Substitutions in a minibinder against a PaaD-like protein

Target, a PaaD-like (DUF59) protein from Arcticibacter involved in Fe-S cluster assembly: MKEFDIRDQSSFKELEIIENLRTVLDPELQINVIDMGLIYHIDLSEELRIRIEMTLSSSHCPMGEAILQSVKNCLEEAYPGYEVVVDLVWEPNWTYENITEEGRRQLGR

Starting design, an 85-residue minibinder: SLSREEKVRRGLEELRREAQKHPRRKKILNIVIDQLIELLKAIEGGDDEDYEELKEILENNIAVMSENRRDIKEEIQRILDELNQ

The two are predicted to dock like this:
């Protein structure tokens, strides 16, 4: 099965957003937010609006607001004219199991 | 002096080289390359409805690409324009 359907326009927008988000790093581990498994949902159902549901690796992270703002800034710069909304969610709770295979490689595993 | 098909093929080869040079661009470029190949197949098979459907999809994908990738967007558009001749 192909991972991407070349005839599905909505899948392409999501992939573009994901590739841009790979430039946003978690400051503690220096792993991007995609490979950290922090991004839970990308909602493109509304015109010219990108809504990101994401979490943080700890509710006690002092850099949490900065990470959320970095995600917002990243997408606003990439997609001028879009309204970008970043929603912090805690369910499901993030665990180290959320880290992707590539993220684990960067950690030295 | 080059035929339309040869110009398109060379453009696709250039996109493939860009994909190999830039890991951050590779996934997006490979999708576009596959779409361009399907457009060429639709032309060769005389399937005008499939061509128009794929062309509209590709044009929309070009439009949603990040503005930080304008050089890539322009290269893809040039290849698409060649196919339309």
């Amino acid at each position: 099965m192909k991972e991407f359907d070349i005839r599905d326009q909505s899948s392409f927008k999501e992939l573009e957003i994901i590739e841009n988000l790979r430039t946003v790093l978690d400051p503690e581990l220096q792993i991007n937010v995609i490979d950290m498994g922090l991004i839970y949902h990308i909602d493109l159902s509304e015109e010219l609006r990108i809504r990101i549901e994401m979490t943080l690796s700890s509710s006690h992270c002092p850099m949490g607001e900065a990470i959320l703002q970095s995600v917002k800034n990243c997408l606003e710069e990439a997609y001028p004219g879009y309204e970008v909304v970043v929603d912090l969610v805690w369910e499901p709770n993030w665990t180290y199991e959320n880290i992707t295979e590539e993220g684990r490689r960067q950690l030295g595993r | 002096s080059l035929s339309r098909e040869e110009k398109v093929r060379r453009g696709l080869e250039e996109l493939r080289r860009e994909a190999q040079k830039h890991p951050r661009r590779k996934k997006i470029l490979n999708i576009v390359i596959d779409q361009l190949i399907e457009l060429l197949k639709a032309i060769e098979g005389g399937d005008d409805e499939d061509y128009e459907e794929l062309k509209e999809i590709l044009e929309n994908n070009i439009a949603v690409m990040s503005e930080n990738r304008r050089d890539i967007k322009e290269e893809i558009q040039r290849i698409l324009d060649e196919l339309n001749q």

The site on the target comprised a helical surface running from Phe12 to Arg22, the loop before it carrying Phe4, Ile6, Arg7 and Gln9, and a patch around Ala78, Tyr79 and Pro80. The binder faced it with helix 2, helix 3 and the loop after helix 3. All structures and binding effects described here were computed, and none was measured in an experiment. Each mutant was made from the working design, meaning the best design up to that point, and compared with it.

Introduced into the starting design, Asn61→Asp was a large improvement for predicted binding. This helix 3 residue lay against target Phe12 as either amide or acid, so its own contact did not explain the gain. Elsewhere, binder Lys27, Gln35 and Asn68 came to rest on target Glu19, Phe4 and Ala78, respectively. Binder Ile28 left target Leu15, and hydrogen bonds from binder Gln35 and Asn60 to the target's Ile6 backbone and Gln9 disappeared. The mutant became the working design.

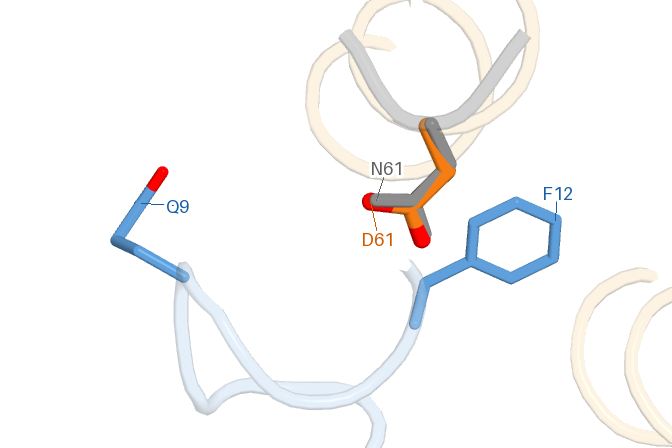
Asn61→Asp near target Gln9 and Phe12, with the old side chain in gray, the new one in orange and target residues in blue. Dashes in these pictures mark polar contacts in a single prediction; some don't hold up in repeat predictions, and the text doesn't count them.

With Lys27→Glu, affinity was expected to fall sharply. The helix 2 lysine had lain against target Glu19, close to the like charge of target Arg22. Glutamate might have paired with that arginine, but it also brought a negative charge toward Glu19, which may have mattered more. The mutant had no reliably modelled binding position, and lysine stayed.

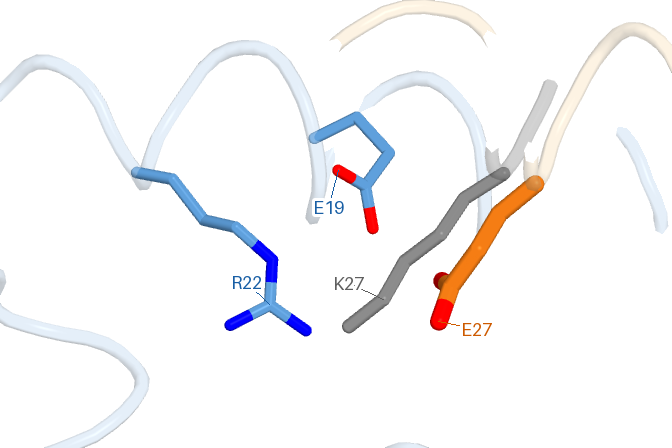
Lys27→Glu with target Glu19 and Arg22.

The binder bearing Ser66→Gln was predicted to bind far less well than the working design. In the loop after helix 3, the serine had made a backbone hydrogen bond to target Glu16 and nestled against target Tyr79. With glutamine, the placement of the binder became uncertain. The longer side chain possibly lacked room where the loop ran so close to the target.

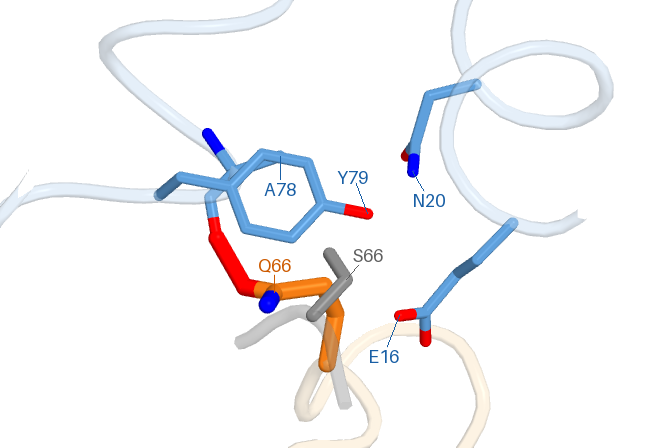
Ser66→Gln with target Glu16, Asn20, Ala78 and Tyr79.

For Val32→Glu, predicted affinity was severely compromised. The valine, on helix 2, had only grazed target Phe12, yet no dependable complex emerged without it. A carboxylate is costly to shield from water, and the edge of an aromatic patch probably offered it no compensating partner.

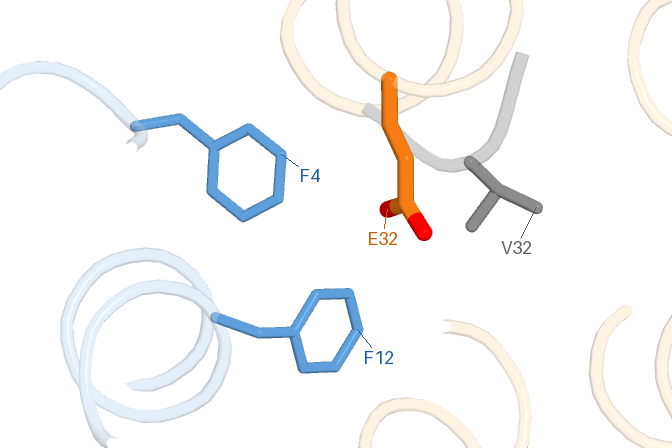
Val32→Glu laid onto the earlier design's pose, with target Phe4 and Phe12.

Asp34→Ser was a major setback for modelled binding. The helix 2 aspartate had just brushed target Ile6, and serine made no lasting contact. Binder Ser66 gained a hydrogen bond to target Glu16 and contact with Ala78, but binder Ile31 and Gln35 came away from target Phe4 and Ile6, and binder Asp50 lost its salt bridge to target Arg7. The aspartate may have helped seat this end of the interface indirectly.

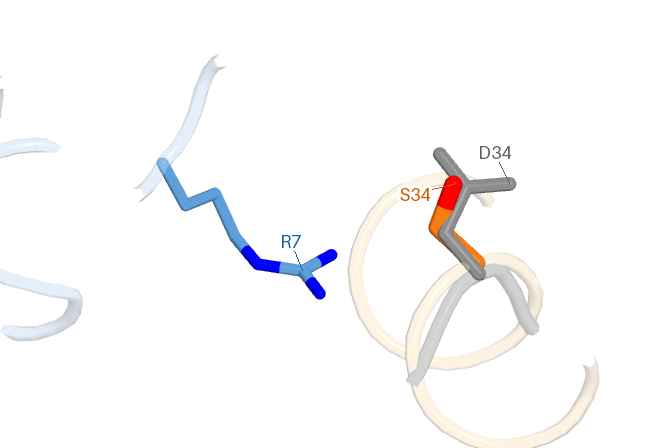
Asp34→Ser with target Arg7.

With Arg69→Lys, the prediction was for a steep drop in affinity. This loop arginine had rested on target Glu16, formed a salt bridge with it and hydrogen-bonded to target Asn20. Lysine kept the Glu16 interactions but lost the bond to Asn20, amid small packing changes elsewhere. Positive charge alone was apparently insufficient, perhaps because arginine's broad guanidinium group can serve neighbouring partners at once.

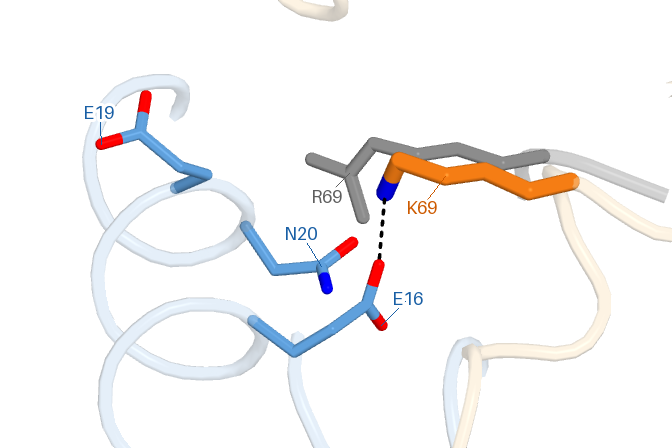
Arg69→Lys with target Glu16, Glu19 and Asn20.

The binder carrying Met65→Asp was expected to hold the target much more weakly than the working design. Methionine, at the start of the loop, had lain across target Phe12 and Glu16, and the mutant could not be placed with confidence. Aspartate likely both removed nonpolar cover from the ring and set one acid beside another.

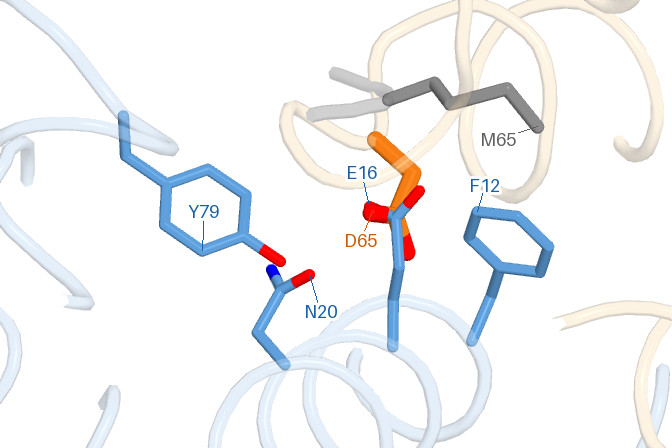
Met65→Asp laid onto the earlier design's pose, with target Phe12, Glu16, Asn20 and Tyr79.

Computed affinity for Arg69→Ser was greatly reduced, and no trustworthy binding arrangement remained. Serine is short and uncharged, so it presumably could replace neither the salt bridge to target Glu16 nor the reach to target Asn20.

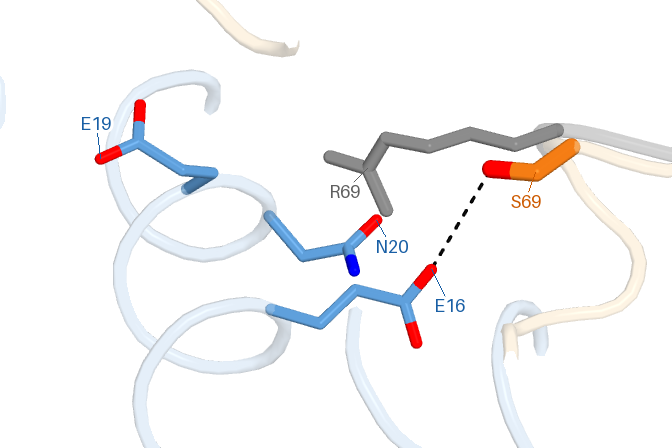
Arg69→Ser with target Glu16, Glu19 and Asn20.

Introduced into helix 3, Leu54→Phe was a large setback for predicted binding. Leucine had leaned on target Arg7, whereas the bigger ring found no stable contact with the target. Binder Ile31 separated from target Phe4, and binder Gln35 from both Phe4 and Ile6, although binder Ser66 gained contacts with target Glu16 and Ala78. The added bulk may have disturbed how the binder met the target's N-terminal loop.

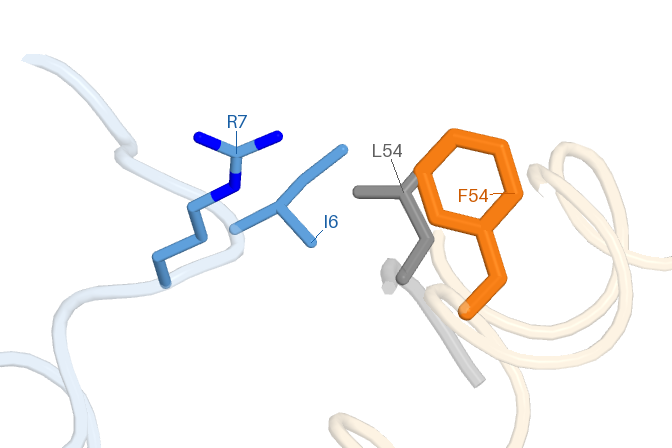
Leu54→Phe with target Ile6 and Arg7.

With Leu54→Asp, affinity was predicted to decrease greatly. Aspartate formed no salt bridge with target Arg7 and only skimmed target Lys2. Binder Ile31 and Gln35 lost the same contacts as with phenylalanine. Since a larger aromatic residue and a smaller charged one had similar effects, leucine's size and aliphatic shape seemed to suit the position.

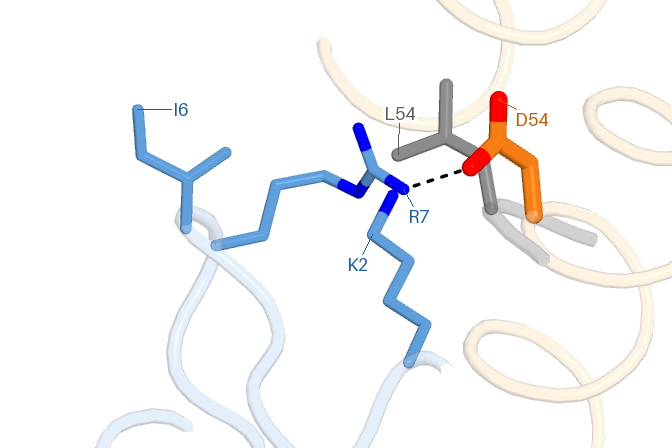
Leu54→Asp with target Lys2, Ile6 and Arg7.

The binder bearing Ile28→Asp bound far worse than the working design in the prediction. Isoleucine had extended from helix 2 over target Phe12, Glu16 and Glu19, and its replacement left the binding geometry unresolved. Aspartate probably gave up nonpolar packing while facing repulsion from the glutamates.

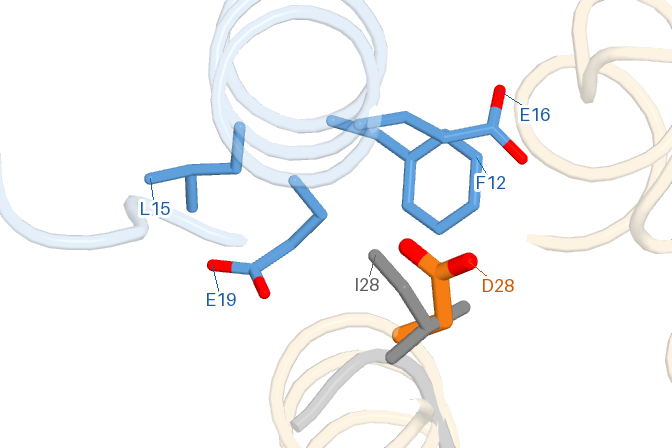
Ile28→Asp laid onto the earlier design's pose, with target Phe12, Leu15, Glu16 and Glu19.

For Arg69→Glu, expected affinity was badly compromised, with no credible bound position. The substitution put an acid where arginine had paired with target Glu16 and bonded to target Asn20. Together with the lysine and serine mutants, this suggested a need for both positive charge and arginine's hydrogen-bonding geometry.

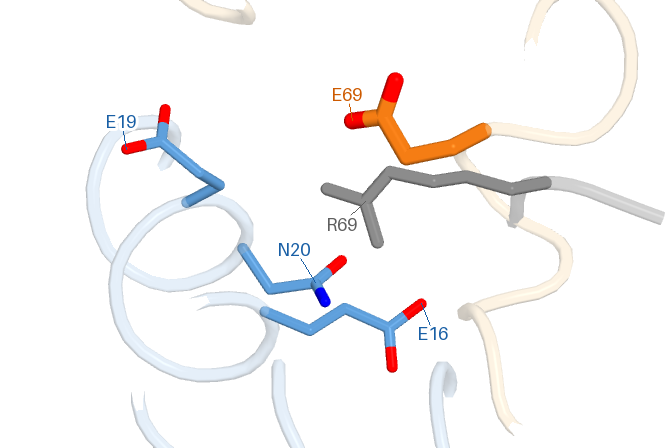
Arg69→Glu with target Glu16, Glu19 and Asn20.

Asp50→Glu was an improvement for modelled binding. Both acids formed a salt bridge from helix 3 to target Arg7, and the extra methylene may have allowed a more comfortable pairing. Binder Leu54 switched from target Arg7 to Ile6, while binder Ile57 and Val64 lost packing against target Arg7 and Lys13, respectively. Glu50 was carried forward.

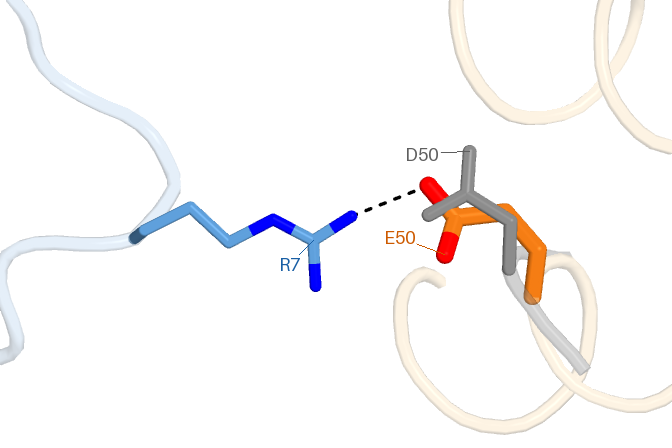
Asp50→Glu with target Arg7.

With Ile31→Leu, affinity was expected to increase. Either isomer reached from helix 2 to target Phe4, Phe12 and Leu15, but with leucine, binder Val32 also settled against Phe12, and binder Leu54 left target Ile6. Moving the branch point outward plausibly gave a better fit to this hydrophobic cluster, and leucine also tends to favor helices. Leu31 joined the working design.

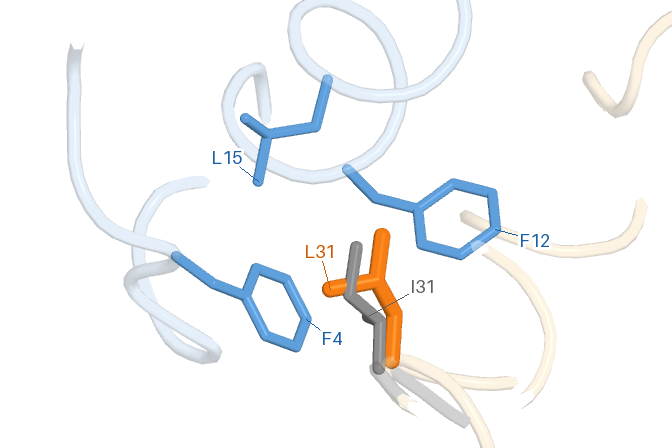
Ile31→Leu with target Phe4, Phe12 and Leu15.

The binder bearing Asp61→Asn, a return to the original residue, was predicted to bind much less well than the working design. Aspartate had lain against target Phe12, and with asparagine the complex was no longer convincingly defined. This agreed with the earlier comparison of the two residues, though the contacts again offered no reason. Asp61 stayed.

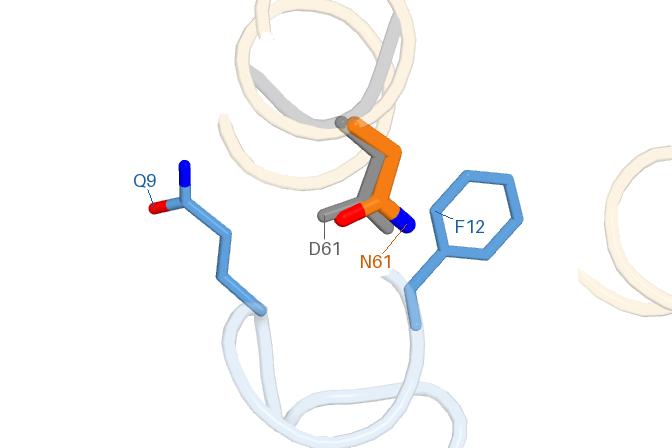
Asp61→Asn with target Gln9 and Phe12.

Predicted affinity for Gln35→Phe was heavily compromised. Both side chains lay against target Phe4 and Ile6 from helix 2, and no other contact changed, so the loss went unexplained. A nonpolar neighbourhood did not by itself make an aromatic residue a better choice.

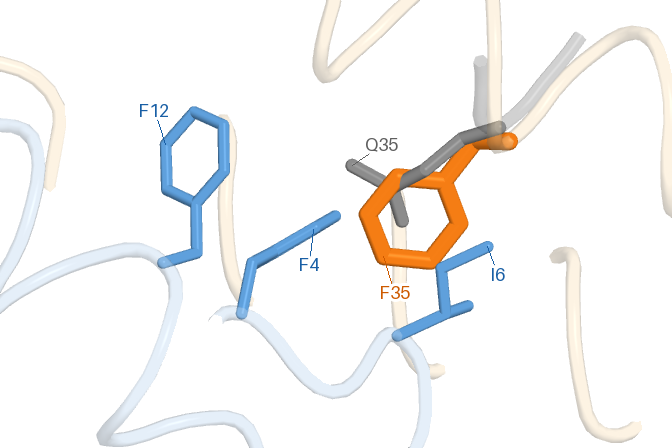
Gln35→Phe with target Phe4, Ile6 and Phe12.

Introduced together, Glu18→Ala, Asp61→Asn and Val64→Ser were an improvement for predicted binding. Binder position 18, on helix 1, had no sustained target contact before or after, and position 61 remained against target Phe12. At the end of helix 3, Ser64 kept valine's backbone hydrogen bond with target Lys13 and added another through its hydroxyl. Binder Lys27 gained a salt bridge to target Glu19, and binder Ile28 and Leu54 regained target Phe12 and Arg7, while binder Arg69 lost its packing on target Glu16.

The serine's new bond was a plausible contributor, but no substitution could be credited individually. Asp61→Asn alone had been strongly unfavorable, so its effect appeared to depend on, or be outweighed by, its companions. All three entered the working design.

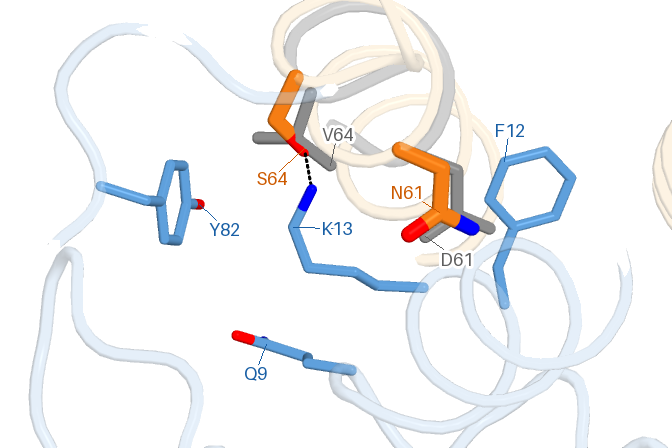
Val64→Ser and Asp61→Asn with target Gln9, Phe12, Lys13 and Tyr82.

With Glu38→Asp, Asn61→Glu and Glu67→Asp combined, affinity was expected to fall steeply. Binder Glu38, on helix 2, had touched target Ile6, and binder Asn61 target Phe12. In the loop, binder Glu67 had rested on target Ala78 and Pro80 and shared a backbone hydrogen bond with Ala78. The mutant had no reliable placement. Shortening the glutamates may have cost packing, or the longer acid at 61 may have fitted poorly, but these effects could not be separated.

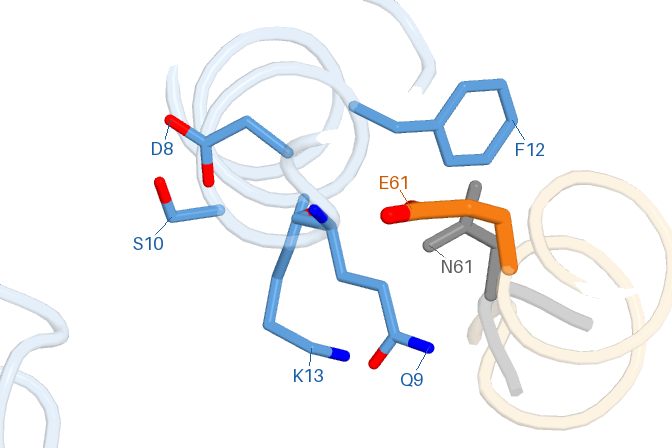
Asn61→Glu with target Asp8, Gln9, Ser10, Phe12 and Lys13.

The best design overall carried Glu18→Ala, Ile31→Leu, Asp50→Glu and Val64→Ser, with position 61 back at asparagine. It had a confidently modelled interface and was predicted to bind far better than the starting design.

Final design: SLSREEKVRRGLEELRRAAQKHPRRKKILNLVIDQLIELLKAIEGGDDEEYEELKEILENNIASMSENRRDIKEEIQRILDELNQ

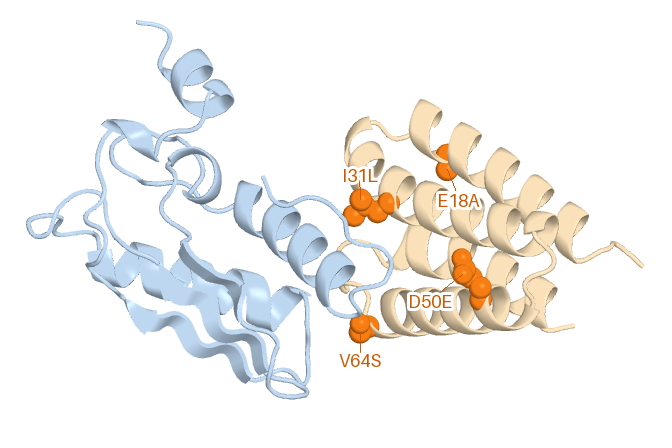
The whole final complex, with the target in pale blue, the binder in pale orange and side chains that differ from the start as orange spheres.

The predictions favored a nonpolar centre over target Phe4, Phe12 and Leu15, supplied by binder Ile28, Leu31, Val32 and Met65. Around it, they favored complementary charges: binder Glu50 for target Arg7, binder Lys27 for target Glu19, and binder Arg69, rather than lysine, for target Glu16 and Asn20. Small Ser66 suited the loop's close approach to the target, while binder Asp34, Gln35 and Leu54 were preferred near the target's N-terminal loop. Aspartate was favored at binder position 61 when compared directly, but asparagine served in the company of Ala18 and Ser64.

The changes to avoid, on these predictions, were acids at binder positions 27, 28, 32, 54, 65 and 69, phenylalanine at 35 or 54, glutamine at 66, and serine at 34 or 69.